Mutating an antibody Fv against the toxin RelE

The starting design is an antibody Fv modelled on the addiction module toxin RelE from the Patescibacteria group. Its heavy chain makes mostly polar contacts with a loop and a basic stretch of sheet, while its light chain covers a more hydrophobic patch of strand and helix.

Target: MNHFDSLPEFEREFKRLSKRYHSLRQDFNDLEDVLRVLPTGSGKNFTIIYHSEKVKLVKVRLACKSLRGRSIRVIYAYHNDAAAFVYIEMYFKGDKTNENRERIKNYLKG

Starting design: VH: QVQLVQSGAEVKKPGASVKVSCKAFGYTFTEYEIHWVRQAPGQGLEWVGWIDPNNGETKYAQKFQGRVTMTRDTSISTAYMELSRLRSDDTAVYYCARFPDGDGDDDEDVWGQGTMVTVSS VL: DIQMTQSPSSVSASVGDRVTIACRASQDGLLYVNWYQQRPGKAPQLLIYAANKLYSGVPSRFSGSGSGTDFTLTINSLQPEDFATYYCQQLLFYPITFGGGTKLEIK

Binder residues carry H: or L: for the heavy or light chain, and target residues have no prefix. Numbering is sequential along each chain. At the start, H:D103 and H:D105 of CDR-H3 face K59, R61, R73 and K93, CDR-H2 meets the loop around T97, and CDR-L1 and CDR-L3 between them cover I48 to H51 and the helix bearing R101. All structures and binding effects here come from computation, with nothing measured. Each mutant is compared with the baseline, meaning the best design so far.

1. Predicted binding by the L:Y32R mutant far surpasses that of the starting design. The CDR-L1 tyrosine rests against I49, whereas the arginine forms a salt bridge with E99. Elsewhere, R101 gains a salt bridge from H:E33 and a hydrogen bond from L:Y94. These gains apparently outweigh the cost of placing a positive charge near K59 and R101. This mutant becomes the baseline.

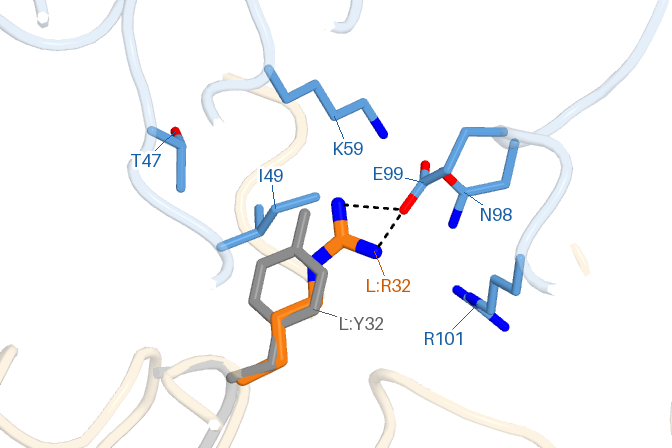
L:Y32R, with the old side chain gray, the new one orange, and target residues including I49, K59, E99 and R101 blue. In every panel, a dashed line is a polar contact in that particular model; only those that persist from model to model count as bonds in the text.

2. What L:L92V produces in the model is weaker binding. The CDR-L3 leucine lies against I49 and Y50, while the shorter valine only grazes I49 and R101. H:D105 picks up contacts with K59, R73 and K93, but they seem not to make up for the lost hydrophobic packing. Leucine stays.

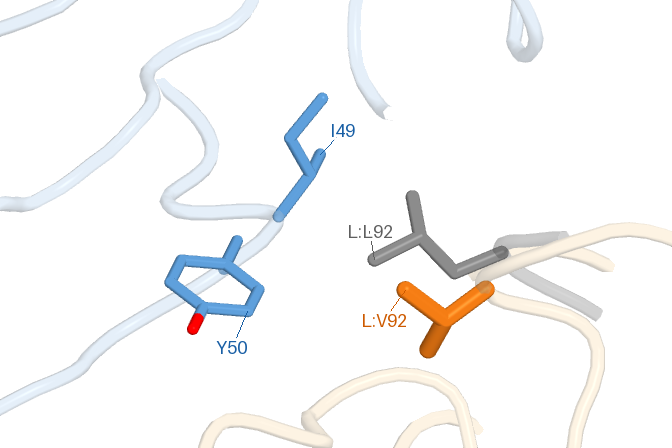
L:L92V beside target residues I49 and Y50.

3. Here's my read on the prediction for L:L91D: a loss in affinity. In the baseline this CDR-L3 leucine hardly reaches R101, and the aspartate makes a backbone hydrogen bond to it. L:F93 and L:Y94 add packing, and H:D101 trades its hydrogen bond to N98 for a salt bridge with K93. These contacts don't explain the loss, though a charge may be costly in a spot that suits leucine.

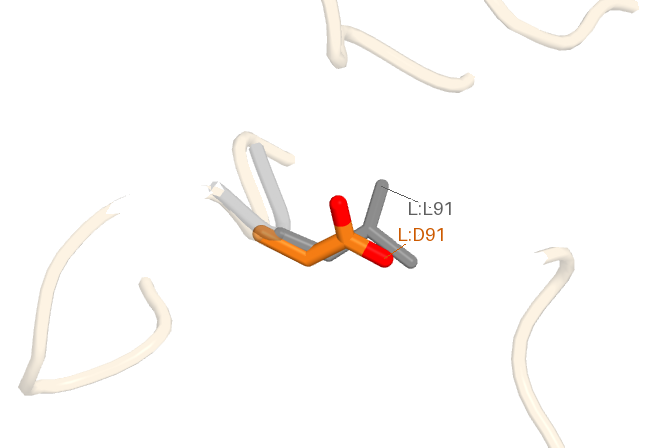
L:L91D, with no target residue near enough to be shown.

4. The computed verdict on H:N55Y is detrimental. The CDR-H2 asparagine brushes D95 and K96, and the tyrosine settles against D95. Nothing in the contacts accounts for the decline, but an aromatic ring may be a poor neighbour for a carboxylate that prefers water.

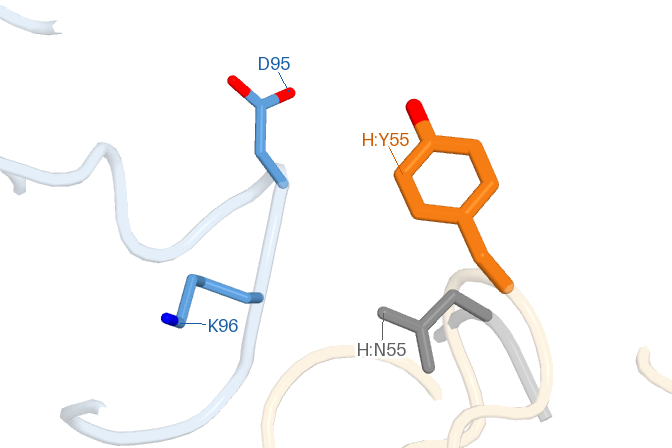
H:N55Y beside target residues D95 and K96.

5. Modelled binding by the L:F93W mutant trails that of the baseline. The CDR-L3 phenylalanine sits on I104 and K105, and tryptophan extends the contact to Y50 and L108. However, L:L92 comes off I49, and R101 loses its salt bridge with H:E33 and its hydrogen bond with L:Y94. The larger ring probably wins its extra surface at its neighbours' expense.

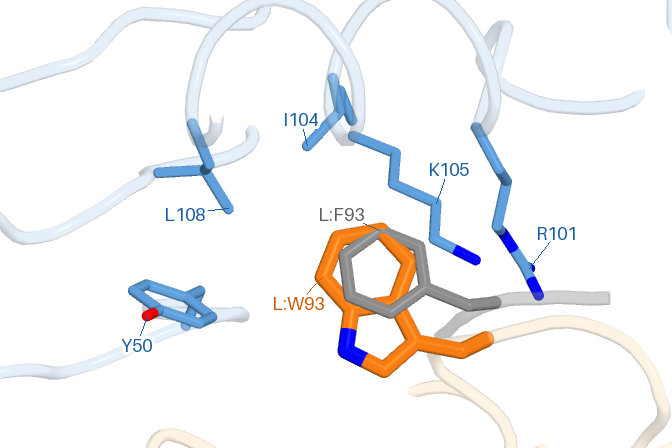
L:F93W among target residues Y50, R101, I104, K105 and L108.

6. What L:R32N is predicted to produce is much weaker binding. The arginine pairs with E99, while asparagine holds no consistent contact with the target. The pose shifts, L:L31 leaves I49, and the bonds from H:E33 and L:Y94 to R101 disappear. With tyrosine and asparagine both far behind arginine, I infer that this position needs the reach and charge to engage E99.

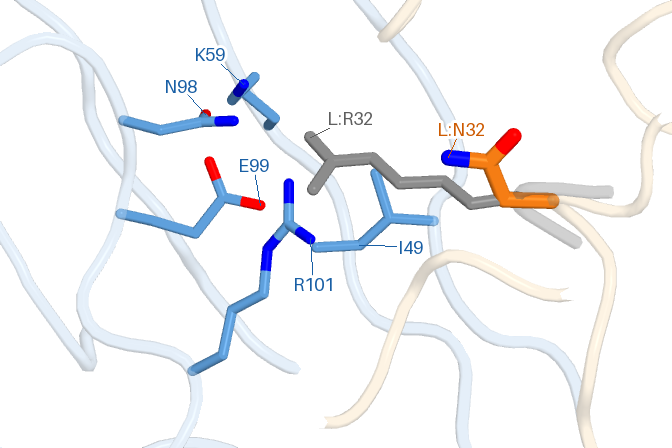
L:R32N with target residues I49, K59, N98, E99 and R101.

7. My read on H:Y32W is a large expected loss in affinity. This tyrosine, in CDR-H1, makes only glancing contact with T97, yet with tryptophan the Fv cannot be placed reliably on the target. That leaves no new contacts to interpret. One possibility is that the tyrosine supports the shape of the binder's own loops.

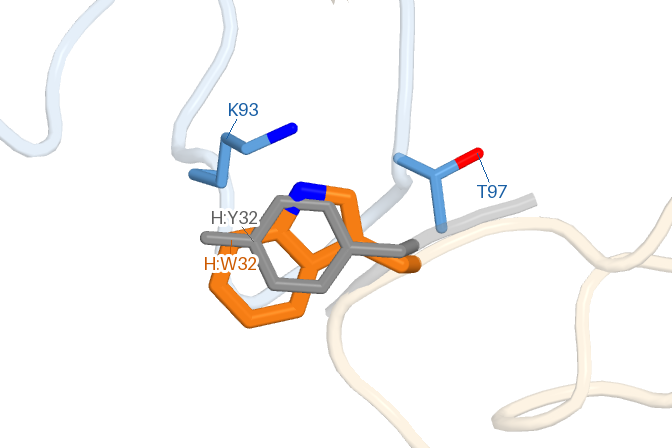
H:Y32W laid onto the baseline pose, near target residues K93 and T97.

8. For H:G104W, the modelled verdict is strongly detrimental. The glycine just touches R61 and sits between H:D103 and H:D105 in CDR-H3. The mutant yields no trustworthy binding pose, so any explanation is tentative: the loop may lack room for an indole, or need a backbone shape that comes easily to glycine.

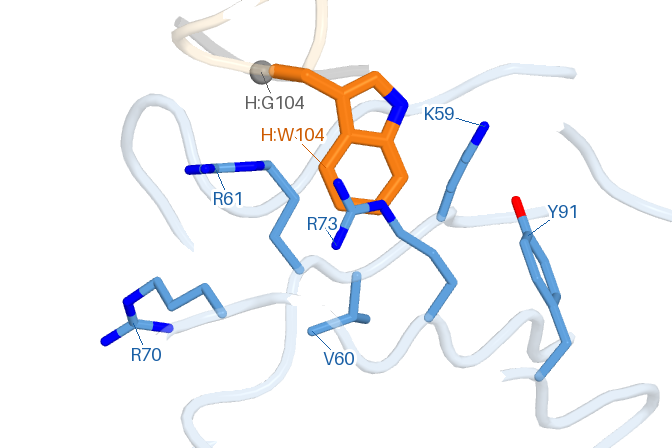
H:G104W superimposed on the baseline pose, with target residues including K59, R61, R73 and Y91.

9. Computed binding by the H:G102Q mutant falls far short of the baseline's. This CDR-H3 glycine hydrogen bonds to T47 through its backbone. Glutamine loses that bond and merely skims T47 and R101, which suggests that its side chain keeps the loop from lying close to the strand.

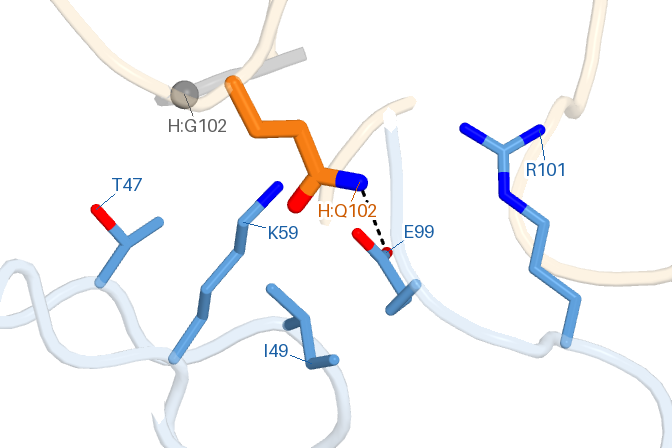
H:G102Q with target residues including T47, K59 and R101.

10. What H:D52Y produces is a steep drop in predicted binding. The CDR-H2 aspartate nestles against T97 and hydrogen bonds to both its backbone and its side chain. Tyrosine spreads over D95, K96 and T97 without those bonds. The hydrogen bond from H:N54 to G94 also goes, as do the H:E33 and L:Y94 bonds to R101. This polar loop seems to reward well-placed hydrogen bonds over coverage.

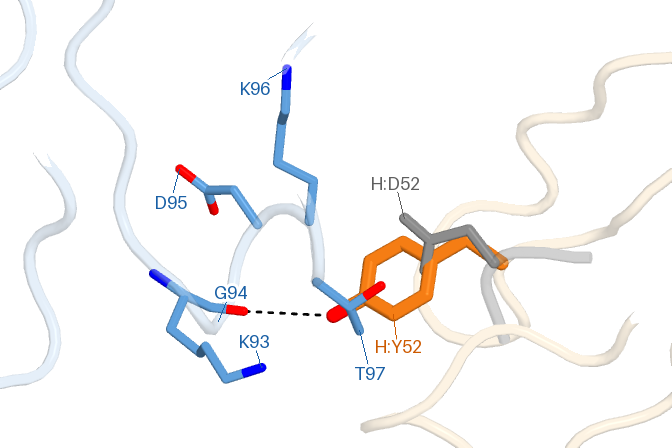
H:D52Y against the target loop from K93 to T97.

11. Here's my read on H:D101T: a predicted gain in affinity. The CDR-H3 aspartate hydrogen bonds to N98, which threonine scarcely contacts. Further along the loop, though, H:G104 gains a backbone hydrogen bond to R61, and H:D105 forms a salt bridge with K59 and leans on R73. L:F93 loses its packing on I104. The benefit is probably indirect, with the rest of CDR-H3 fitting the basic patch better. The baseline now carries both L:Y32R and H:D101T.

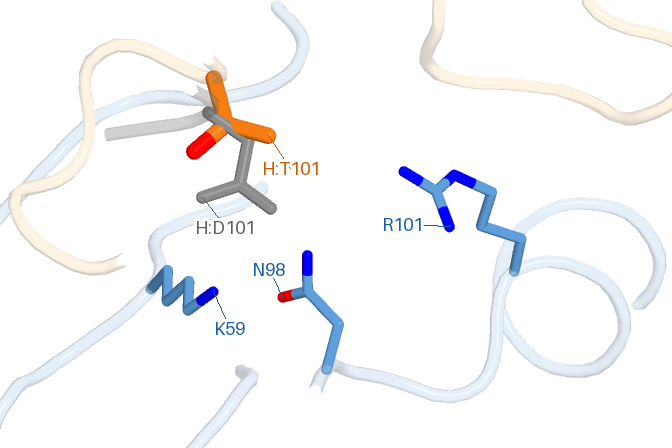
H:D101T with target residues K59, N98 and R101.

12. The computed verdict on L:F93M is severely detrimental. In this baseline the phenylalanine lies against Y50, K105 and L108, while the methionine mutant has no dependable pose from which to read contacts. Since tryptophan also fares worse, hydrophobicity alone seems insufficient, and the site probably prefers a rigid ring of phenylalanine's size.

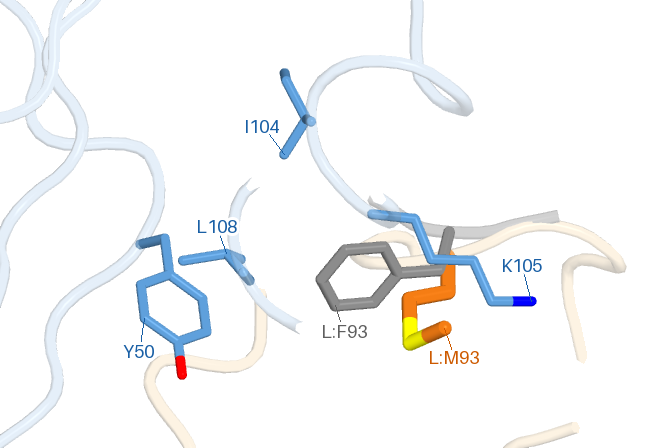
L:F93M overlaid on the baseline pose, with target residues Y50, I104, K105 and L108.

13. Predicted binding by the H:E31D mutant resembles that of the baseline. Either residue at this CDR-H1 position hydrogen bonds to K93 through its backbone, which likely explains why shortening the side chain matters so little. H:E33 loses its packing on N98 at no evident cost. The baseline keeps glutamate.

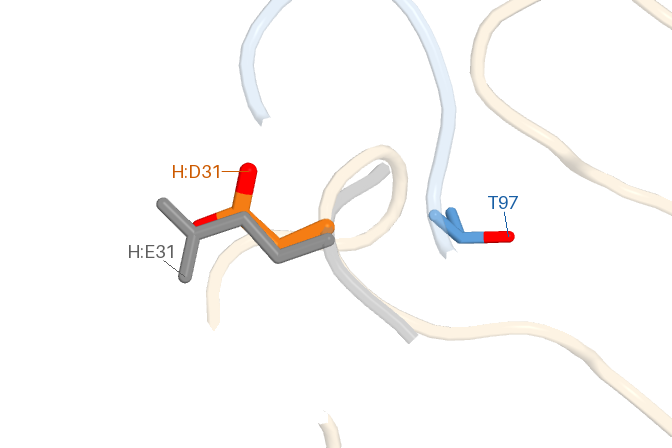
H:E31D near target residue T97.

14. What H:D103Q produces in the model is far weaker binding. The aspartate rests on T47 and K59 and forms a salt bridge with the latter, despite lying close to E99. Glutamine still touches K59 and hydrogen bonds to T47, but has no charge to pair. H:G104 also loses its bond to R61, and H:D105 its K59 salt bridge and R73 packing. New packing by H:D52 and L:F93 doesn't compensate, so the charge probably helps anchor the whole loop.

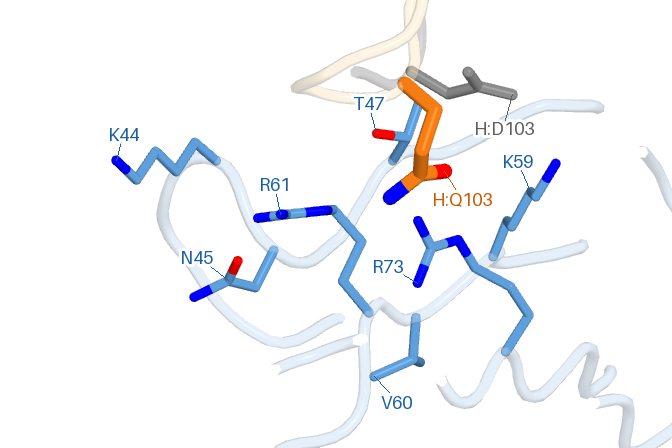
H:D103Q with target residues including T47, K59, R61 and R73.

15. I read L:D28W as an expected loss in affinity. The CDR-L1 aspartate has only slight contact with Y50 and S52, whereas tryptophan lies against H51 and S52, and L:F93 regains I104. The contacts offer no reason for the decline, and aspartate stays.

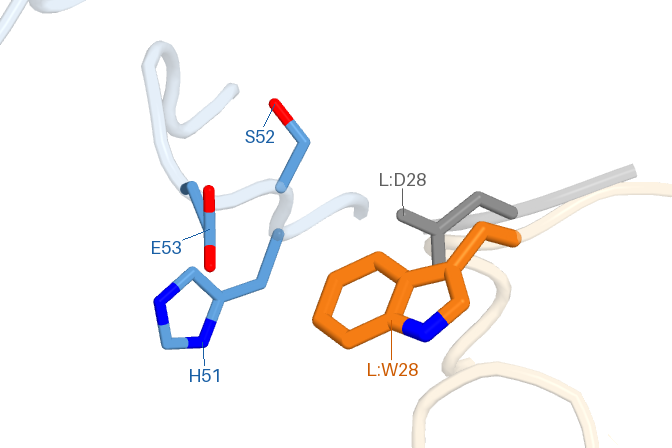
L:D28W beside target residues H51, S52 and E53.

The best design overall combines L:Y32R and H:D101T. It is predicted to bind far better than the start, with a confidently modelled interface.

Final design: VH: QVQLVQSGAEVKKPGASVKVSCKAFGYTFTEYEIHWVRQAPGQGLEWVGWIDPNNGETKYAQKFQGRVTMTRDTSISTAYMELSRLRSDDTAVYYCARFPTGDGDDDEDVWGQGTMVTVSS VL: DIQMTQSPSSVSASVGDRVTIACRASQDGLLRVNWYQQRPGKAPQLLIYAANKLYSGVPSRFSGSGSGTDFTLTINSLQPEDFATYYCQQLLFYPITFGGGTKLEIK

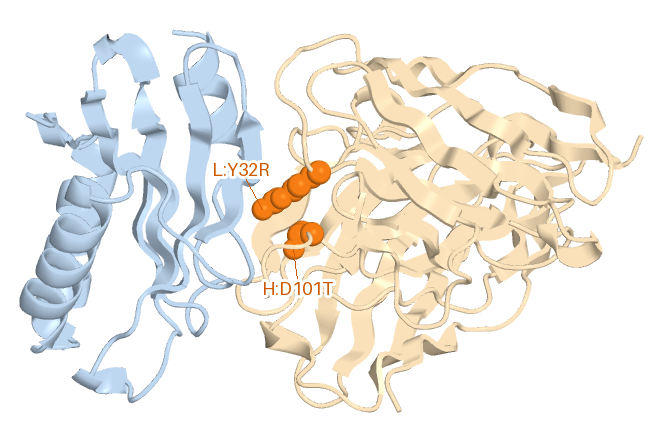
The final complex, with the target pale blue, the binder pale orange, and the side chains of L:R32 and H:T101 as orange spheres.

Against this target, the predictions favor charges matched to local partners: acids at H:103 and H:105 for the patch of K59, R61 and R73, and arginine at L:32 for E99. Within CDR-H3 they prefer glycine at H:102 and H:104, and threonine over aspartate at H:101. The target loop from K93 to N98 is held by hydrogen bonds from H:D52, H:N54, H:E33 and the backbone of H:31, where either acid serves. The surface running from I49 and Y50 to the helix suits leucine at L:92 and phenylalanine at L:93, with L:L31 alongside and L:Y94 and H:E33 engaging R101.

The predictions argue against neutralizing L:R32 or H:D103, shortening L:L92, or putting an acid at L:91. They also discourage adding bulk for the sake of contact, since every mutation to tryptophan or tyrosine here lowers modelled binding, even where the new ring touches more of the target.